Biochemist: Which surface of the target, Complexin-2 from Oscillospiraceae, does this nanobody cover?

The target sequence is MMMQVEVHLLDYLALRAGCTYLSDLHRPGPGQRARLCRALAELAPDCAPQREWDDAVAYLTGGPPAPGPEAAKAALLDWLDQPHTN

The starting nanobody is DVQLVESGGGLVQPGGSLRLSCAASGFTVSDYAMGWFRQAPGKEREFIGAIIPGSDYTYYEVSEKGRFTISRDNSKNTLYLQMNSLRPEDTAVYYCAAGKMTIRKMTIDYWGQGTLVTVSS

Modelled complex:
Amino acid sequence: MMMQVEVHLLDYLALRAGCTYLSDLHRPGPGQRARLCRALAELAPDCAPQREWDDAVAYLTGGPPAPGPEAAKAALLDWLDQPHTN
Amino acid sequence: DVQLVESGGGLVQPGGSLRLSCAASGFTVSDYAMGWFRQAPGKEREFIGAIIPGSDYTYYEVSEKGRFTISRDNSKNTLYLQMNSLRPEDTAVYYCAAGKMTIRKMTIDYWGQGTLVTVSS
Repeated sequence: MMMQVEVHLLDYLALRAGCTYLSDLHRPGPGQRARLCRALAELAPDCAPQREWDDAVAYLTGGPPAPGPEAAKAALLDWLDQPHTN
Repeated sequence: DVQLVESGGGLVQPGGSLRLSCAASGFTVSDYAMGWFRQAPGKEREFIGAIIPGSDYTYYEVSEKGRFTISRDNSKNTLYLQMNSLRPEDTAVYYCAAGKMTIRKMTIDYWGQGTLVTVSS
């Protein structure tokens, strides 16, 4: 029997970042940020429905939904690339 | 020579707990995505959750409400499913599964024979 399971976008990002818990994504260390950037760069915008992109943007950045998956991916990459702020 | 053998199923009262085991042979459990599915009579096989290769991260289907915990013991080459607060609707045959993960997709290559869990008064 062939079966496939698709992992929700936010859980996939946590997995790729090396997290133990989803909440580890709120304060990612430098290594986790690098792994998140790599994981995001590998994902096509159509890999997930709009709602999953909205969840990721809200969870990681606290910001409003982007106008589409392409914009959401760009916003997440920009957020990860930001210099340290206090 | 890949083999997955489930054990630990049986009859349990509502509210009870049960721990299922899946002994793997022919491969190393940490090299595969390993997970649990279940199939109630007359229903399609349903994903419960999985552990991803080389990772401590476990992924659960949203509807399971945190009553189930998946773990792996690499020294025993064994996958576990801890089930708590069991309900009659949890009655099903439970299957251990192993597969490969490509990006966000987990494709199941191997299945165990299944172990029956019956939750009834």

Structural biologist: It covers the target's N-terminal stretch, including the strand from Met3 to Glu6, and the helix bearing Asp11, Tyr12 and Leu15. The binder's CDR3 pairs with the strand and reaches toward target Glu52, while CDR2 lies against the helix. Every structure and outcome here reflects a computed prediction of the interface, not a laboratory measurement.

Biochemist: What does the binder mutation Tyr57→Val do?

Structural biologist: The variant is predicted to bind more weakly than the start. Tyr57, in CDR2, hydrogen-bonds to target Asp11 and rests against Asp11, Ala14, Leu15 and Thr20. Valine is shorter and lacks a hydroxyl, which may explain the loss, but the variant's placement is too uncertain to describe its contacts.

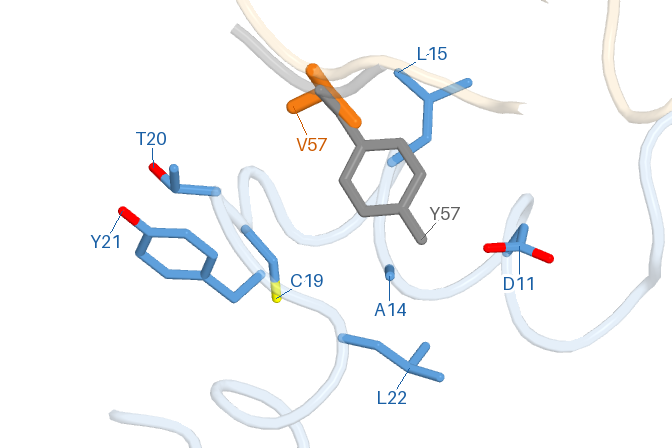
Tyr57→Val overlaid on the earlier pose near target Asp11, Leu15 and Thr20, with the old side chain gray, the new one orange and target residues blue. Each close-up shows one of several predicted models, with close polar atoms joined by dashes; only those that persist from model to model count as bonds in the text.

Biochemist: And Tyr57→Phe?

Structural biologist: Predicted binding is again weaker. Phenylalanine keeps the ring but lacks the hydroxyl, suggesting that the hydrogen bond to target Asp11 matters. No reliable pose is available to confirm that.

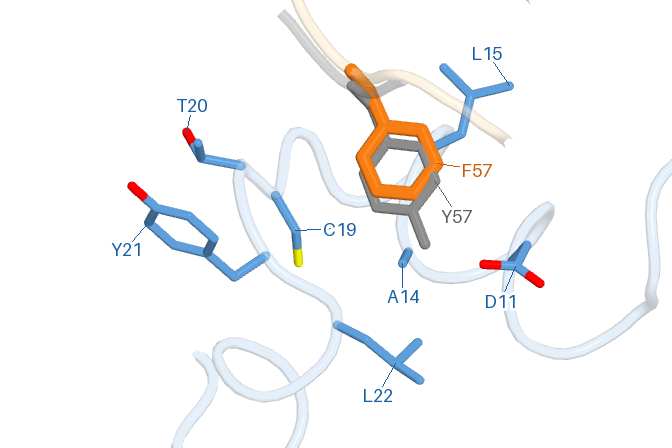
Tyr57→Phe overlaid on the earlier pose, beside target Asp11, Ala14 and Leu15.

Biochemist: What about Met101→Leu in CDR3?

Structural biologist: It is predicted to bind about as tightly, so the start remains the running best. Methionine touches target Val7, Tyr12 and Leu15, while the branched leucine reaches only Leu15. The extra reach seems dispensable, at least when the replacement is also hydrophobic.

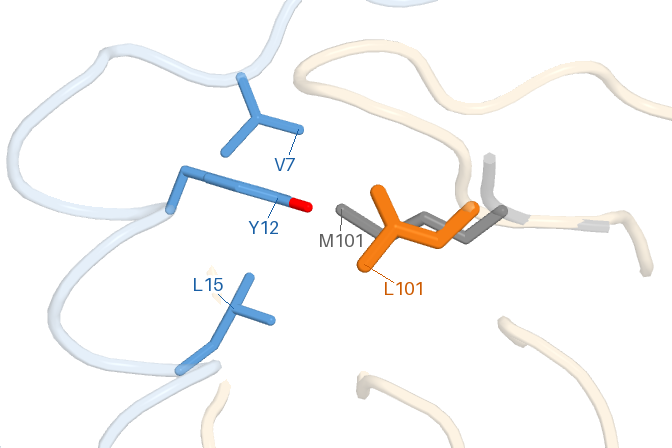
Met101→Leu with target Val7, Tyr12 and Leu15.

Biochemist: How does Tyr59→His fare?

Structural biologist: It is predicted to bind far more weakly. This CDR2 tyrosine lies across target Val7, His8 and Asp11 and hydrogen-bonds to the His8 backbone. A smaller, more polar ring may cover that patch poorly, though the variant cannot be placed with confidence.

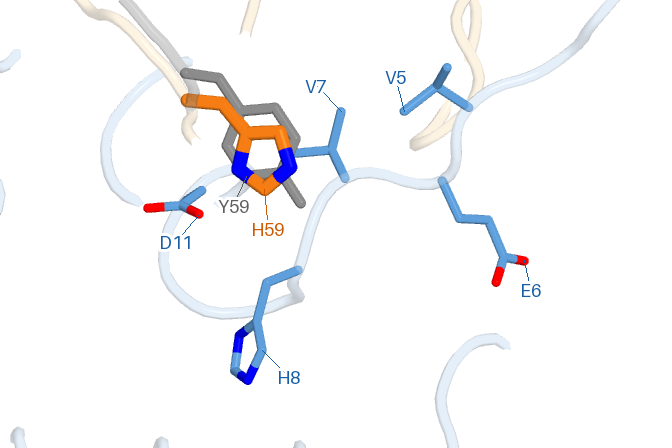
Tyr59→His with target Val7, His8 and Asp11.

Biochemist: What happens with Tyr57→Ala + Tyr59→Phe?

Structural biologist: The pair is predicted to weaken binding. Both hydroxyls go, along with the ring that meets the target helix, so polar bonding and packing could both suffer. The new pose is uncertain, and neither mutation can be blamed separately.

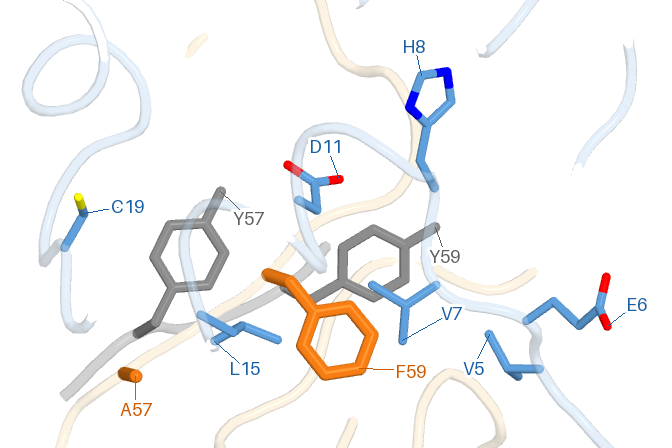
Tyr57→Ala + Tyr59→Phe with target Val7, His8, Asp11 and Leu15.

Biochemist: And Tyr59→Met?

Structural biologist: Predicted binding is essentially unchanged, and the mutation is not kept. Methionine still meets target Val7 and Asp11 but gives up His8, including the backbone hydrogen bond. Elsewhere, binder Ile103 gains contact with target Tyr12 and binder Met106 with target Val5, while binder Arg104 loses its salt bridge to target Glu6. The added packing may offset the polar losses.

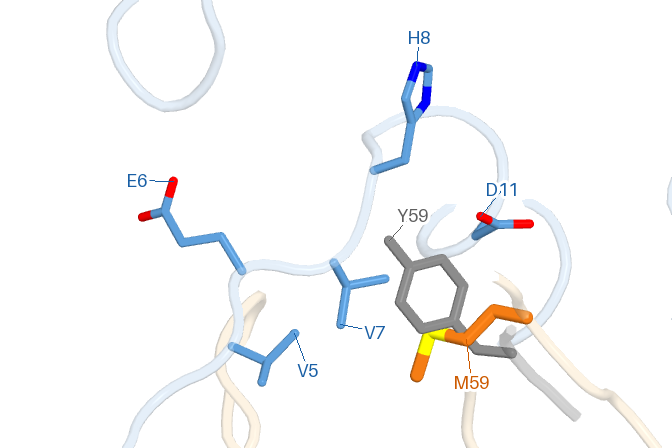
Tyr59→Met with target Val7, His8 and Asp11.

Biochemist: What does Arg104→Tyr do?

Structural biologist: The design is expected to bind more weakly. Arg104, in CDR3, forms salt bridges with target Glu6 and Glu52, hydrogen-bonds to the backbones of Val7 and Cys47, and lies against Tyr12, Leu43 and Ala48. Tyrosine has no positive charge to offer those glutamates. That is a plausible cause, although the variant's own contacts are unresolved.

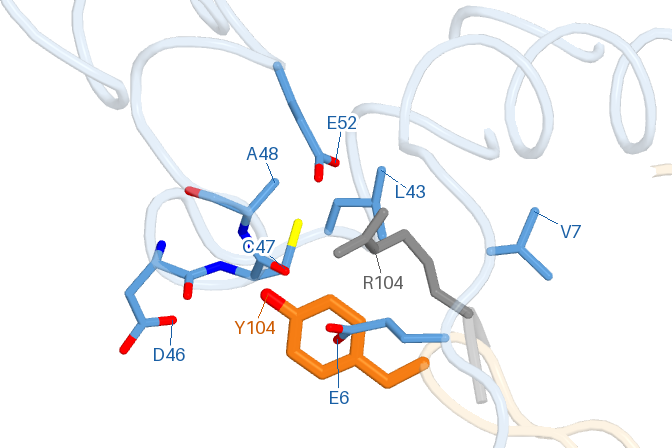
Arg104→Tyr overlaid on the earlier pose, near target Glu6, Cys47 and Glu52.

Biochemist: How about Tyr57→Leu?

Structural biologist: Much weaker binding is predicted, with no dependable pose. Leucine is hydrophobic, but it supplies neither tyrosine's flat face along the target helix nor its hydrogen bond to Asp11. Hydrophobicity alone appears insufficient here.

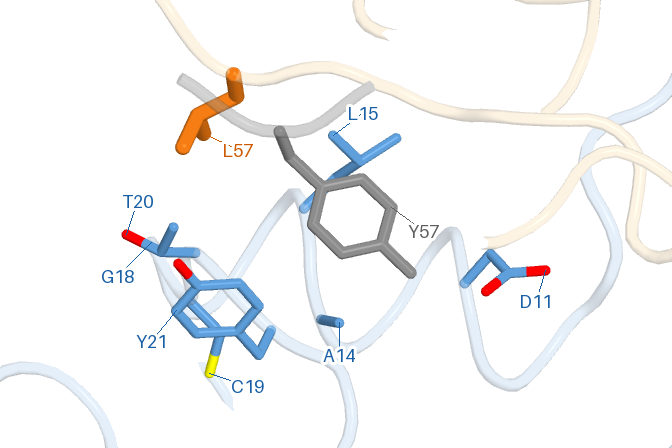
Tyr57→Leu with target Asp11, Ala14, Leu15 and Thr20.

Biochemist: And Met106→Asn?

Structural biologist: That variant is predicted to bind far more weakly. In the start, this CDR3 residue pairs its backbone with target Val5, which asparagine could in principle also do. The contacts therefore don't explain the drop, and the new pose is unreliable. A polar side chain may simply be unwelcome beside the target's valines.

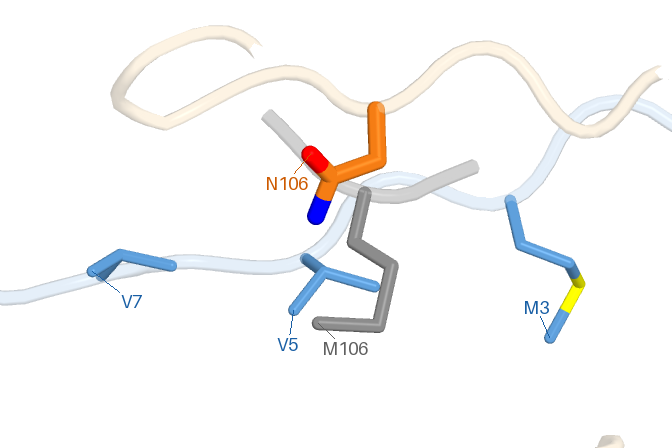
Met106→Asn with target Met3, Val5 and Val7.

Biochemist: What comes of Lys105→Trp + Met106→Ile?

Structural biologist: Together they are predicted to bind more tightly, and this becomes the running best. Lys105 only grazes target Gln4, Val5 and Glu6, whereas tryptophan lays its broad ring against them. Ile106 keeps the backbone bond to target Val5 and adds contact with Val7, and its branched shape generally suits strands. Fuller coverage of the target strand probably helps, but this trial cannot divide the credit.

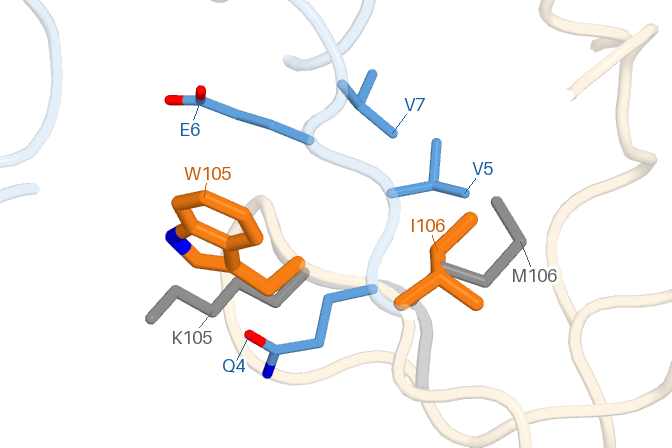
Lys105→Trp + Met106→Ile with target Gln4, Val5, Glu6 and Val7.

Biochemist: On that background, what does Tyr57→Arg do?

Structural biologist: Predicted binding falls sharply. Although arginine might be expected to pair with target Asp11, it touches only Gly18, abandoning tyrosine's hydrogen bond and packing along the helix. Binder Tyr59 picks up target Leu15, while binder Met101 loses target Val7. A flexible, charged chain seems a poor substitute for the ring.

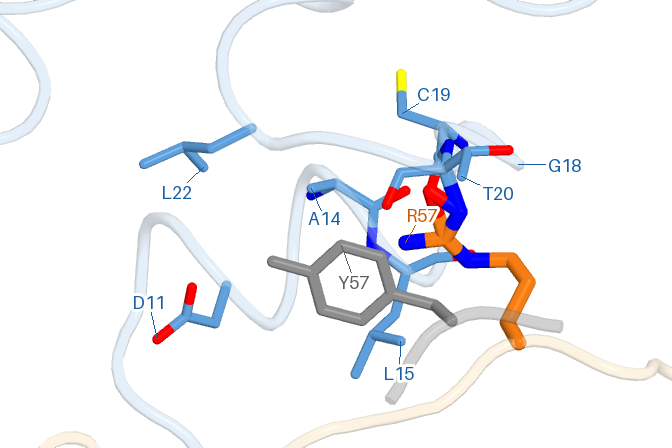
Tyr57→Arg with target Asp11, Leu15 and Gly18.

Biochemist: What about Ile108→Phe?

Structural biologist: It is predicted to bind more tightly and joins the running best. This CDR3 position keeps its backbone hydrogen bond to target Met3, while its side-chain contact moves from Met3 to Val5. The binder's framework Trp111 also settles against target Met1. The larger ring may fit the strand's hydrophobic face better.

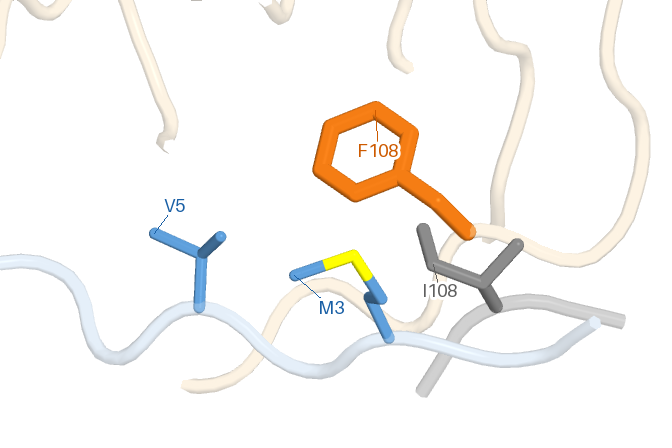
Ile108→Phe with target Met3 and Val5.

Biochemist: And Ile52→Phe in CDR2?

Structural biologist: Tighter binding is predicted, so this mutation is carried forward too. Isoleucine meets only target Leu15, while phenylalanine spans Leu15 and Val7. Binder Met101 loses its own contact with Val7, so the ring may be taking over that hydrophobic spot and filling it better.

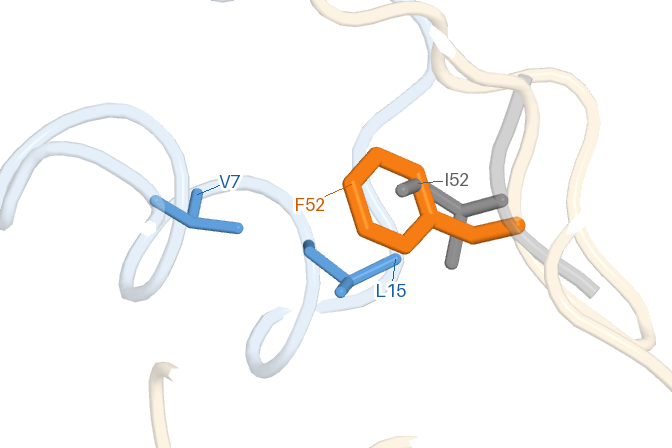
Ile52→Phe with target Val7 and Leu15.

Biochemist: How does Arg104→Pro compare with the running best?

Structural biologist: It is predicted to bind far more weakly. Proline retains a backbone bond to target Val7 and touches Glu6, His8, Pro49 and Glu52, but the salt bridges and the bond to Cys47 disappear. Binder Tyr57 also loses its hold on target Asp11 and Ala14. Touching the glutamates apparently cannot replace pairing with their charges.

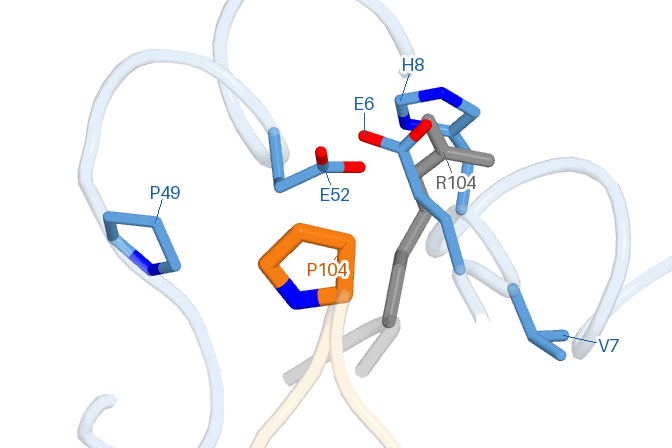
Arg104→Pro, with the old binder overlaid on the new pose, near target Glu6, Val7, Pro49 and Glu52.

Biochemist: What about Tyr59→Gln + Arg104→Trp?

Structural biologist: The prediction is for much weaker binding. Gln59 bonds to the target's Glu6 backbone and touches Asp11, but leaves Val7 and His8. Trp104 keeps the backbone pairing with target Val7 and meets Leu9 and Cys47, without salt bridges. Target Tyr12 gains binder Ile103 and loses binder Met101. The missing charge fits the other Arg104 results, though either mutation could contribute.

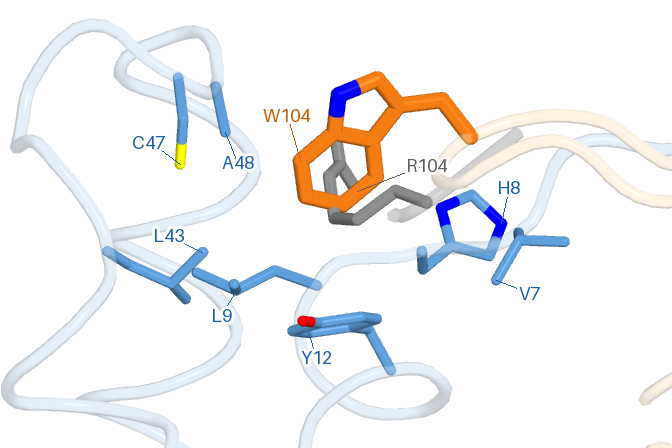
Arg104→Trp with target Val7, Leu9, Tyr12 and Cys47.

Biochemist: And Tyr57→Val on the current running best?

Structural biologist: Here it is predicted to bind far more weakly. Tyrosine bonds to target Asp11 and covers Ala14, Leu15, Thr20 and now Tyr21, whereas valine reaches only Leu15. The gains elsewhere do not appear to make this tyrosine dispensable.

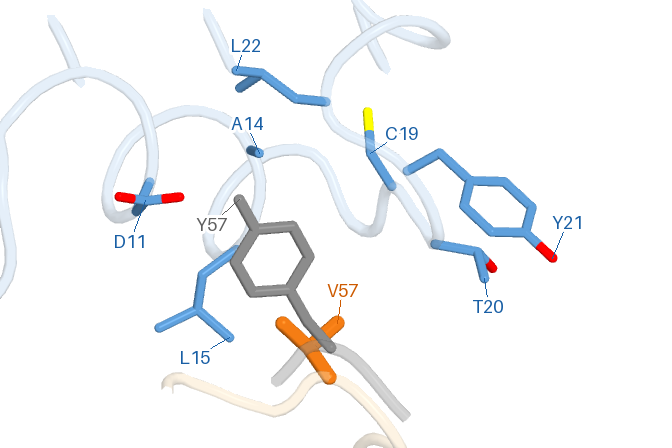
Tyr57→Val with target Asp11, Leu15, Thr20 and Tyr21.

Biochemist: Which design is best overall?

Structural biologist: The one carrying Ile52→Phe + Lys105→Trp + Met106→Ile + Ile108→Phe. It is predicted to bind far more tightly than the start, with a confidently modelled interface.

Its sequence is DVQLVESGGGLVQPGGSLRLSCAASGFTVSDYAMGWFRQAPGKEREFIGAIFPGSDYTYYEVSEKGRFTISRDNSKNTLYLQMNSLRPEDTAVYYCAAGKMTIRWITFDYWGQGTLVTVSS

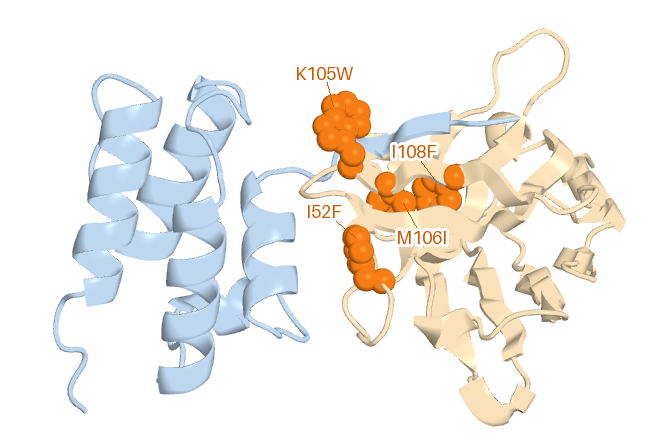
The whole final complex, with the target pale blue, the binder pale orange and the side chains that differ from the start as orange spheres.

Biochemist: So what does this target want from a binder?

Structural biologist: The predictions favor a CDR3 whose backbone pairs with target Met3, Val5 and Val7, with large hydrophobic side chains around that stretch. In the binder, those are Trp105 and Ile106 as a pair, Phe108, and Phe52 bridging to the helix, alongside framework Phe37, Phe47 and Trp111. They also favor keeping binder Arg104, whose charge meets target Glu6 and Glu52, and binder Tyr57, whose ring and hydroxyl suit the helix around target Asp11.

There is some latitude at binder position 101, which accepts leucine, and at 59, which accepts methionine, though neither brings a predicted gain. The predictions argue against histidine at 59, asparagine at 106, removing the charge at 104, and every replacement tried for Tyr57.